The target is a bacterial cupin type-2 domain-containing protein.

Target sequence: MSNPKTPIAVQADEVPPRTKPSTYPEPFASRMKGREKRQLGDVFGLTHFGVNLTRLAPRAVSALRHSHTQQDEFIYILSGHPTLRTDAGNTPLAPGMCAGFKAGSGNAHHLINDTSEVVVYLEIGDRTPGDRGAYPDDDLQADLKDGKWHFTHKDGTPY

Starting minibinder sequence: STKAEQERIKREEMPKAIAIYFALRQELRELQAQQAAQGSEETARKIAEVQGQIAEVIALLGELRTDDEPDF

Folding the sequences together gives this model.
């Protein structure tokens, strides 16, 4: 059999989900239960930004509430009715709604599925180097160094 | 650094592994249709072989996935 070519297009929900645990340290990694990500951009070798198809089971969250110093983030709701938490409070979302989070704004955000139905959304984030993640509600900070995220306590000590 | 180089290699290899994965899935669908239409021991054995190859590629994809995004 000849070497198969990268497909021009695929069914996104047929892309295998990420099976590795969350990269957050404990106790935060355990809080990501019920979140499933399919890394769609990687299928096509995209390097400048990431694209995930993400599913949230009831009670799951997209991430800890966070903001980025250098990387823009964008979401588009495909199914379900998650709550978007930001610094301004809670915003109910519905299919077809979208939101963007400009790098450096400090507006910390995440999605919560507080419904009994599965939530499905697209998540796009750029990969600008030198980024930092801030987590207003948790003793956590993140730094993007040498292509990898590093997590510590806010005082810089390791977990 | 070696870590950044390893992540770049994973990004270059990921599309190749995905291409193999989808080719195997297509082969499996064709074999399953053949088995449903006219089953045979040979077709059943080929199905089991392709399922094993899919499992191996899924494991490879897990190893190739990058960690350069925050877990958000």
């Amino acid at each position: 059999m000849s070497n198969p070519k990268t497909p021009i297009a695929v069914q996104a929900d047929e892309v295998p989900p990420r099976t590795k645990p969350s990269t957050y340290p404990e106790p935060f990694a355990s809080r990501m239960k019920g979140r499933e990500k399919r890394q769609l951009g990687d299928v096509f070798g995209l390097t400048h930004f990431g694209v995930n198809l993400t599913r949230l089971a009831p009670r799951a969250v997209s991430a800890l509430r966070h903001s980025h110093t250098q990387q823009d983030e964008f979401i588009y709701i495909l199914s379900g009715h998650p709550t978007l938490r930001t610094d301004a409070g809670n915003t109910p979302l519905a299919p077809g709604m979208c939101a963007g989070f400009k790098a450096g704004s400090g507006n910390a955000h995440h999605l919560i599925n507080d419904t009994s139905e599965v939530v499905v959304y697209l998540e796009i984030g750029d990969r600008t180097p030198g980024d930092r993640g801030a987590y207003p509600d948790d003793d956590l900070q993140a730094d993007l160094k040498d292509g990898k995220w590093h997590f510590t306590h806010k005082d810089g000590t390791p977990y | 650094s070696t870590k950044a180089e390893q992540e770049r290699i994973k990004r270059e290899e990921m599309p190749k592994a995905i291409a193999i994965y989808f080719a195997l899935r297509q082969e499996l669908r064709e074999l399953q249709a053949q088995q449903a239409a006219q089953g045979s021991e040979e077709t059943a054995r080929k199905i089991a072989e392709v399922q094993g190859q899919i499992a191996e590629v899924i494991a490879l994809l897990g190893e190739l996935r990058t960690d350069d995004e925050p877990d958000f």

Every structure and outcome here reflects how a prediction model sees the interface, and none comes from an experiment.

Problem: The starting binder is our first template. What happens with the swap F72L, at the tip of its tail?

Solution: The prediction comes out level, and the template stays. Binder F72 lies against target E73 and E123, with a backbone hydrogen bond to K37. Leucine instead meets target H66, H68, Y135, W149 and F151, so one set of contacts may compensate for the other.

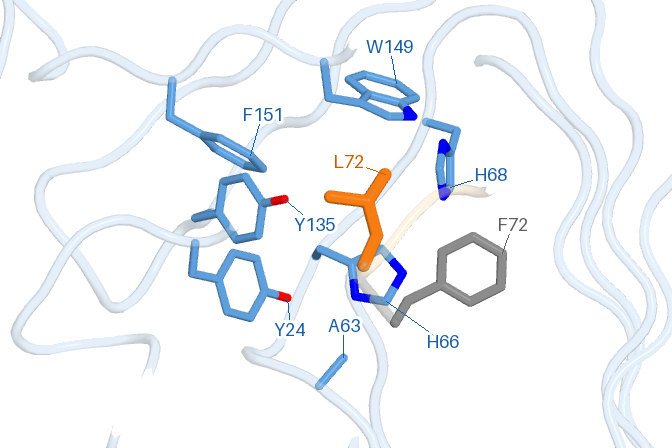
F72L among target residues including H66, H68 and W149, with the old side chain gray, the new one orange and the target's residues blue. Only one of the repeated predictions is pictured each time, with dashes for its possible hydrogen bonds; only those that persist from model to model count as bonds in the text.

Problem: How does L61F, in the binder's second helix, fare?

Solution: It ties with the template and is set aside. Leucine and phenylalanine both rest on target P16, so the ring finds no new partner. Elsewhere, binder D67 loses its salt bridge to target K148.

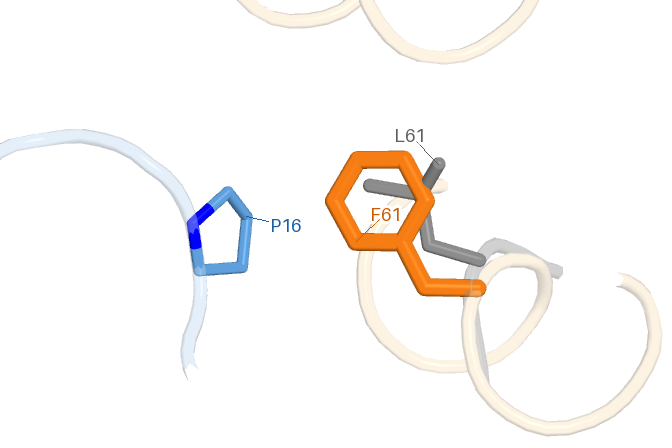
L61F beside target P16.

Problem: What does D67S do in the binder's tail?

Solution: Neither design pulls ahead, so D67 stays. The aspartate forms salt bridges with target R18 and K148 and touches T23, whereas serine only grazes target R18 and Q39. Those charge pairs apparently contribute little in this template.

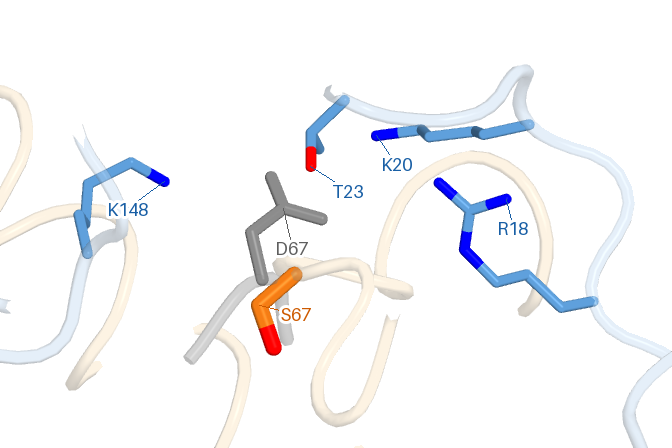
D67S with target R18, K20, T23 and K148.

Problem: This round combines K3P and I18Y in the binder's first helix. Where does the pair land?

Solution: It comes out far ahead in the prediction and becomes the template. Binder K3 lies against target K148, while proline only brushes D146. Binder I18 touches just target V43, but tyrosine spans V15, P16, D42 and V43. Binder F22 also gains target V43, and binder K10 no longer sits near the like charge of target K20. The broad ring plausibly covers this largely nonpolar patch better, though the round cannot separate the two swaps.

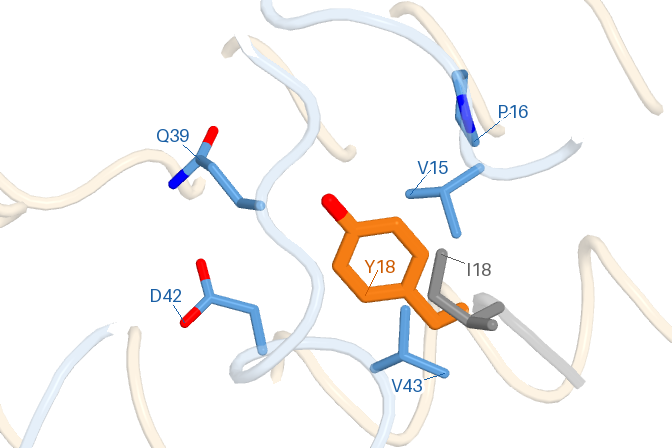
I18Y with target V15, P16, Q39, D42 and V43.

Problem: What follows from A19K in the first helix together with D68R in the tail?

Solution: The design falls far behind in the prediction, and both swaps are dropped. Binder A19 sits against target P4, whereas lysine hydrogen-bonds to T6. Binder D68 has a salt bridge with target R127, which arginine gives up for contact with G147. Reversing the charge near target R127 could be costly, as could replacing a small helix residue with a long one.

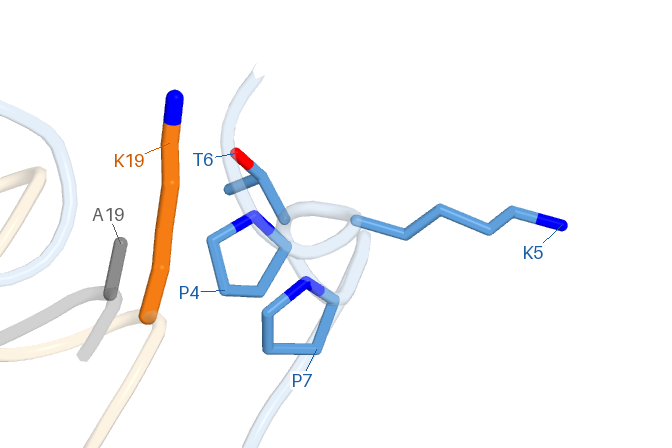
A19K beside target P4, K5, T6 and P7.

Problem: Suppose the binder takes Y18S in the first helix and D68N in the tail. What then?

Solution: It comes out behind, and the template holds. Serine keeps target V43 but leaves V15, P16 and D42. Asparagine replaces the salt bridge to target R127 with hydrogen bonds to R127 and Q71. Lost helix packing is a reasonable suspect, but the missing charge may matter too.

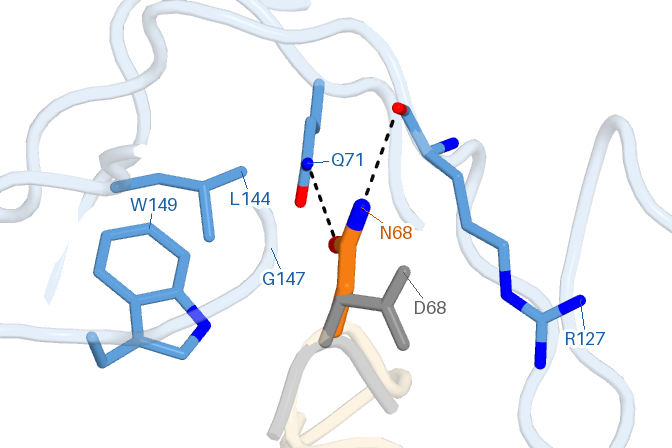
D68N with target Q71, R127 and L144.

Problem: How about returning to isoleucine with Y18I while changing the binder's tip with F72Y?

Solution: The prediction puts this pair far behind, so neither is kept. Isoleucine again reaches only target V43. In this template, binder F72 nestles in a pocket that includes target I75, L84, F101 and L111. Tyrosine merely skims polar target residues such as H66, H68 and E73, and the binder's pose shifts. A hydroxyl may suit that greasy pocket poorly, although the loss of binder Y18 clouds the comparison.

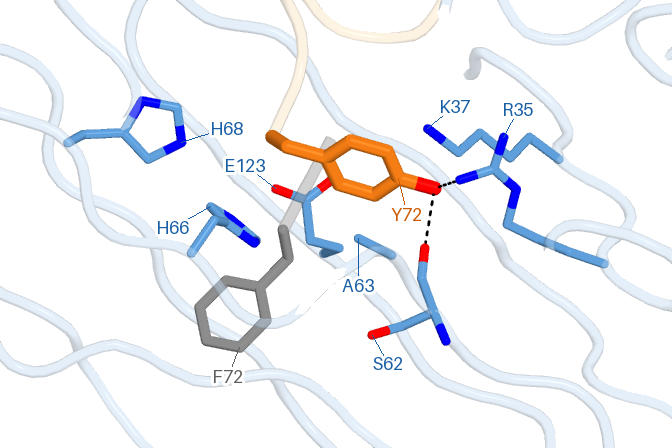
F72Y near target H66, H68 and E123, with the old binder laid onto the new pose.

Problem: What is the effect of G62E, in the binder's second helix?

Solution: This swap comes out ahead in the prediction and joins the template. Glycine offers only a backbone hydrogen bond to target K20. Glutamate lies along target R18 and T19, hydrogen-bonding to T19 and to the backbone of T19 and K20. Binder R65 also gains hydrogen bonds to this loop. A carboxylate is a good acceptor for backbone amides and hydroxyls, which probably helps hold the loop against the binder.

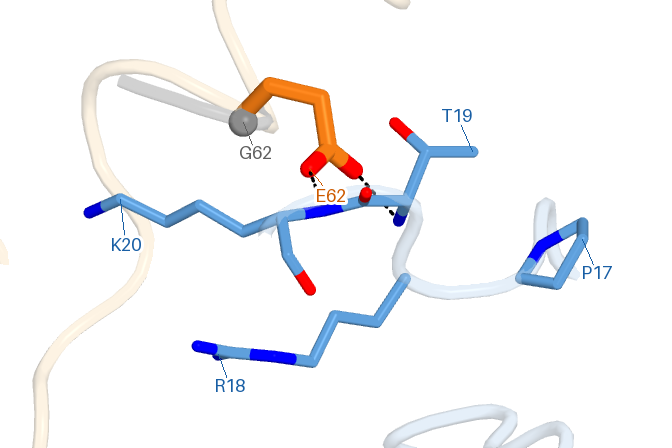
G62E alongside target P17, R18, T19 and K20.

Problem: Where does E69A, in the tail, leave the design?

Solution: It ends up behind, so E69 is retained. The glutamate touches and hydrogen-bonds to target Q39, while alanine has no lasting partner. With no other swap in this round, losing that polar contact is the likely cause.

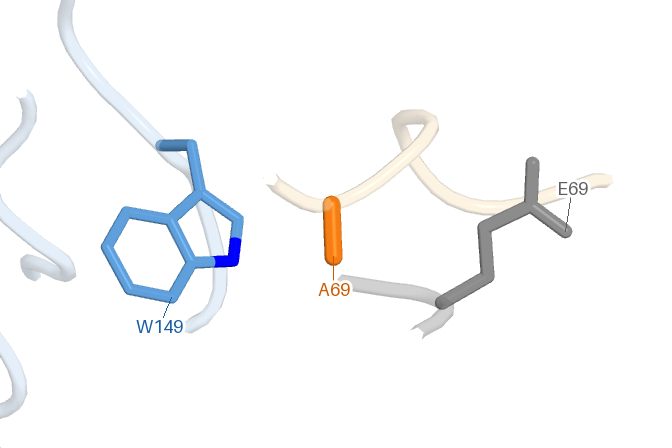
E69A with target W149, the old binder superimposed on the new pose.

Problem: R65E reverses a charge just past the binder's second helix. How does it compare?

Solution: The result is a draw, and R65 stays. Arginine touches target R18 and hydrogen-bonds to P16 and K20. Glutamate bonds to target T19 and K20 instead, but binder E62 loses part of its own hold on that loop. The contacts seem to be redistributed with little net gain.

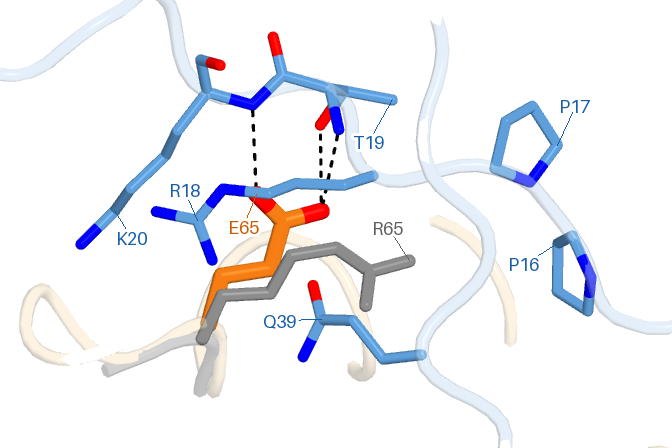
R65E beside the target loop from P16 to K20.

Problem: What happens with M14A and E62G, one in each binder helix?

Solution: The pair trails the template in the prediction and is discarded. Binder M14 rests on target D42, which alanine scarcely reaches. Glycine gives up the glutamate's hydrogen bonds to target T19 and K20. Since G62E comes out ahead on its own, undoing it probably explains much of the drop.

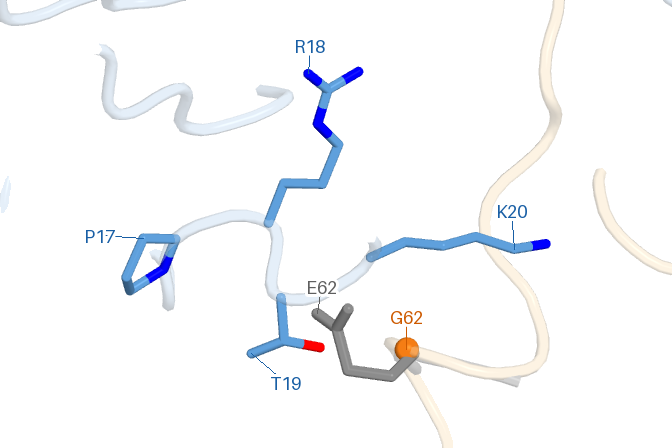
E62G with target P17, R18, T19 and K20.

Problem: How does the prediction respond to R29H, in the first helix?

Solution: It hardly moves, and the template is unchanged. Binder R29 forms a salt bridge with target E14, while histidine makes no persistent contact. Binder Y21 and R25 also engage target E14, which may make this bridge dispensable.

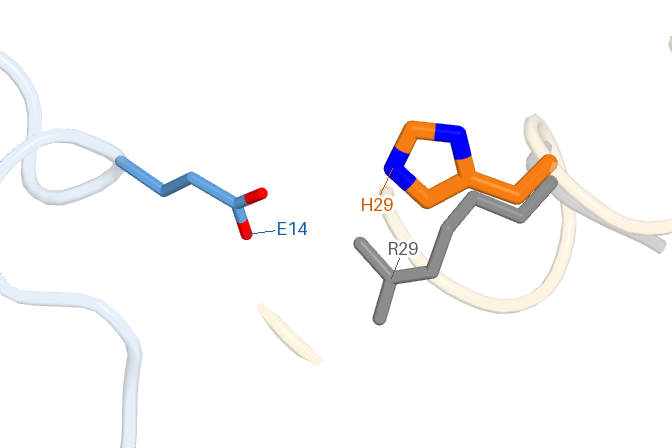
R29H with target E14.

Problem: Now pair the binder swaps M14A and R65E. What do you expect?

Solution: They finish even with the template and are not adopted. Alanine again nearly loses target D42, and glutamate again bonds to target T19 and K20 as binder E62 cedes contacts. This suggests binder M14 is not essential, unless the two swaps offset each other.

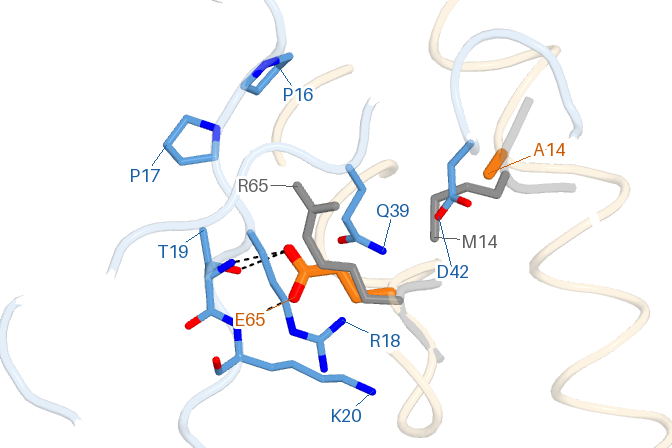
R65E and M14A with target R18, T19, K20 and D42.

Problem: And if R65E comes with E7T, early in the first helix?

Solution: Again the prediction is level, and the template stands. Binder E7 touches target K148, whereas threonine touches T47, and binder Q6 gains a hydrogen bond to the backbone of target G147. Binder E65 repeats its bonds to target T19 and K20. These exchanges appear roughly equivalent.

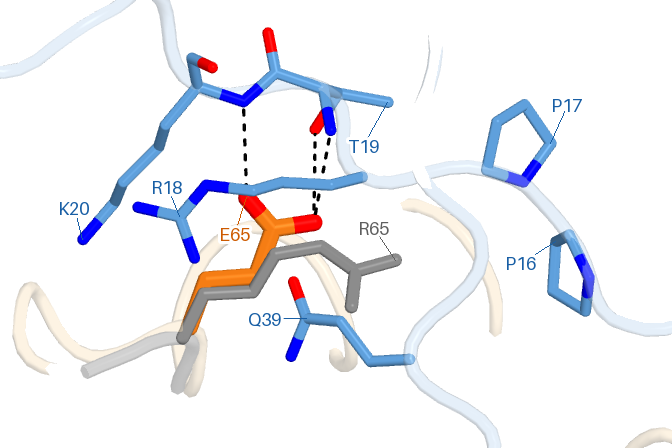
R65E with target P16 through K20 and Q39.

Problem: This round adds aromatic rings, M14F in the first helix and D67Y in the tail. How do they fare?

Solution: They come out behind in the prediction and are left out. Phenylalanine keeps the methionine's contact with target D42, while binder position 67 moves from target T23 to R127. Binder R65 gains a salt bridge with target D42, but loses its bond to P16 and approaches the like charge of R18. The added bulk may rearrange the tail unfavorably, though neither swap is tested alone.

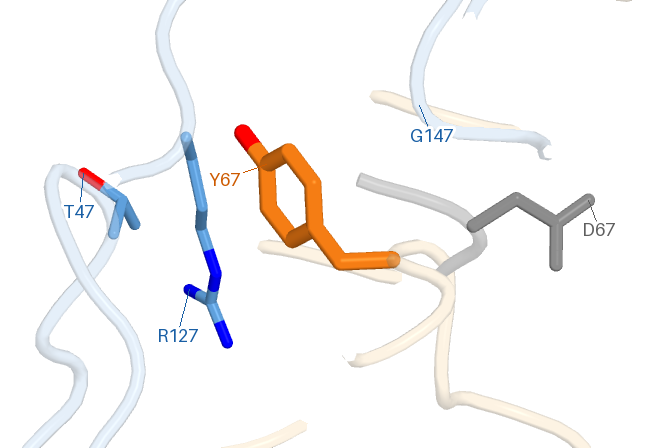
D67Y with target T47, R127 and G147, the old binder overlaid on the new pose.

Problem: What about P15H in the first helix with F72W at the binder's tip?

Solution: The variant lands behind, and the template remains. Histidine keeps the proline's contact with target G45 and adds F44 and a hydrogen bond to T6. Tryptophan retains target E73 and E123 but loses the nonpolar I75, L84, F101 and L111. It may be too large for that pocket, although P15H could share the blame.

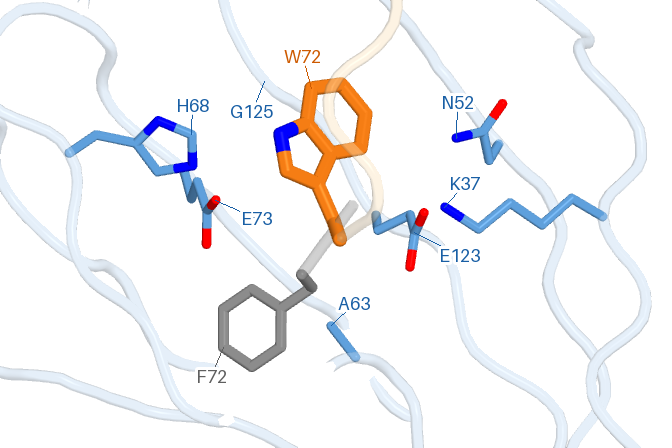
F72W with target H68, E73, E123 and G125.

Problem: What does E7N do in the binder's first helix?

Solution: It keeps pace with the template without replacing it. Contact with target K148 gives way to a hydrogen bond with the backbone of G147. Together with the E7T round, this suggests a position that tolerates different polar side chains.

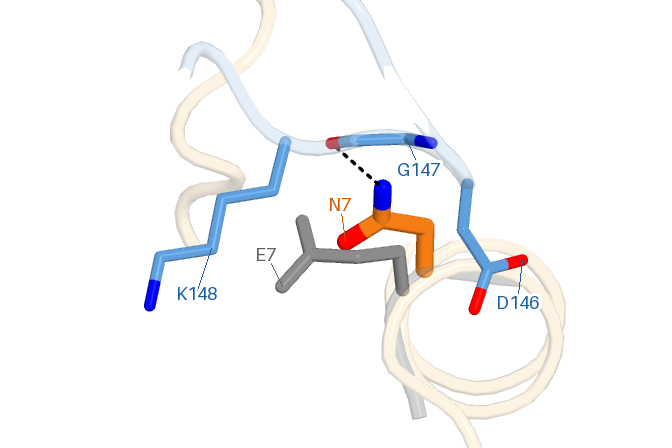
E7N beside target D146, G147 and K148.

Problem: How does D71Y, next to the binder's tip, turn out?

Solution: It comes out behind in the prediction, so D71 stays. The aspartate forms salt bridges with target R35 and K37, whereas tyrosine lies against target H66, H68 and W149. Ring contacts apparently fail to replace those charge pairs, even though the swap removes a like charge near target E123.

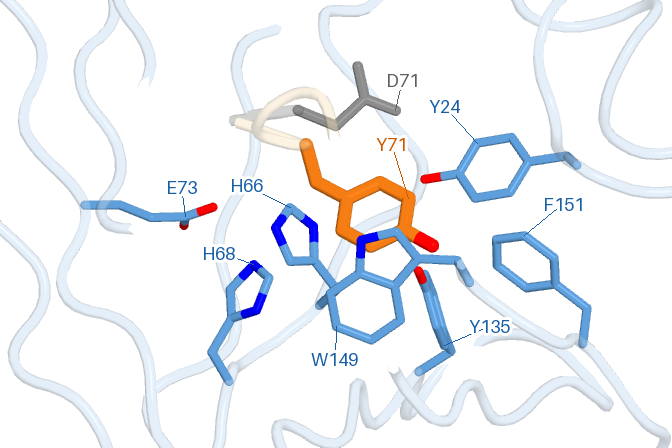
D71Y among target residues including H66, H68 and W149.

The best design of the series carries K3P, I18Y and G62E. It comes out far ahead of the start in the prediction, and its interface is modelled with confidence.

Final sequence: STPAEQERIKREEMPKAYAIYFALRQELRELQAQQAAQGSEETARKIAEVQGQIAEVIALLEELRTDDEPDF

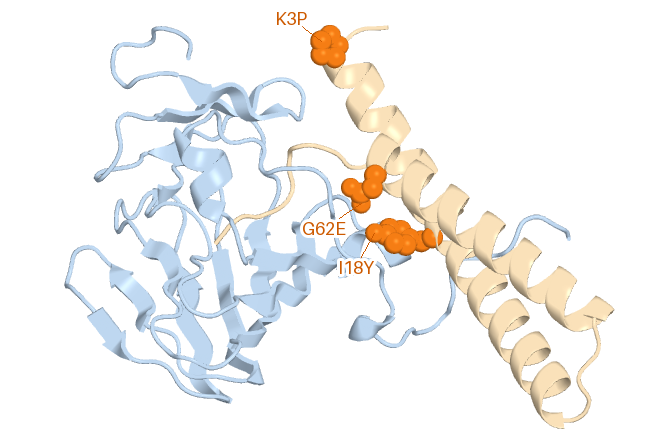
The whole final complex, with the target pale blue, the binder pale orange and the side chains that differ from the start as orange spheres.

So what does this target want from a binder? On the first helix, the predictions favor aromatic rings, binder Y18, Y21 and F22, over the patch around target V15, P16 and V43, with small A19 and A23 against target P4. The case for Y18 is consistent but rests on paired swaps, while Y21, F22 and A23 are supported by contacts alone. On the second helix, they favor glutamate at position 62, hydrogen-bonding to target T19 and K20.

In the tail, they favor acidic side chains, with binder E69 facing target Q39 and binder D71 pairing with target R35 and K37. Binder F72 fills the modelled nonpolar pocket, though leucine does as well in the starting design, where the tip sits differently. Single swaps at binder positions 7, 29, 61, 65 and 67 make little difference.

The predictions argue against trimming binder E62 or E69 and against tyrosine at 71. Less certainly, because these swaps come in pairs, they also disfavor a smaller residue at 18, lysine at 19, loss of the acid at 68, rings at 14 and 67 together, and tyrosine or tryptophan at 72.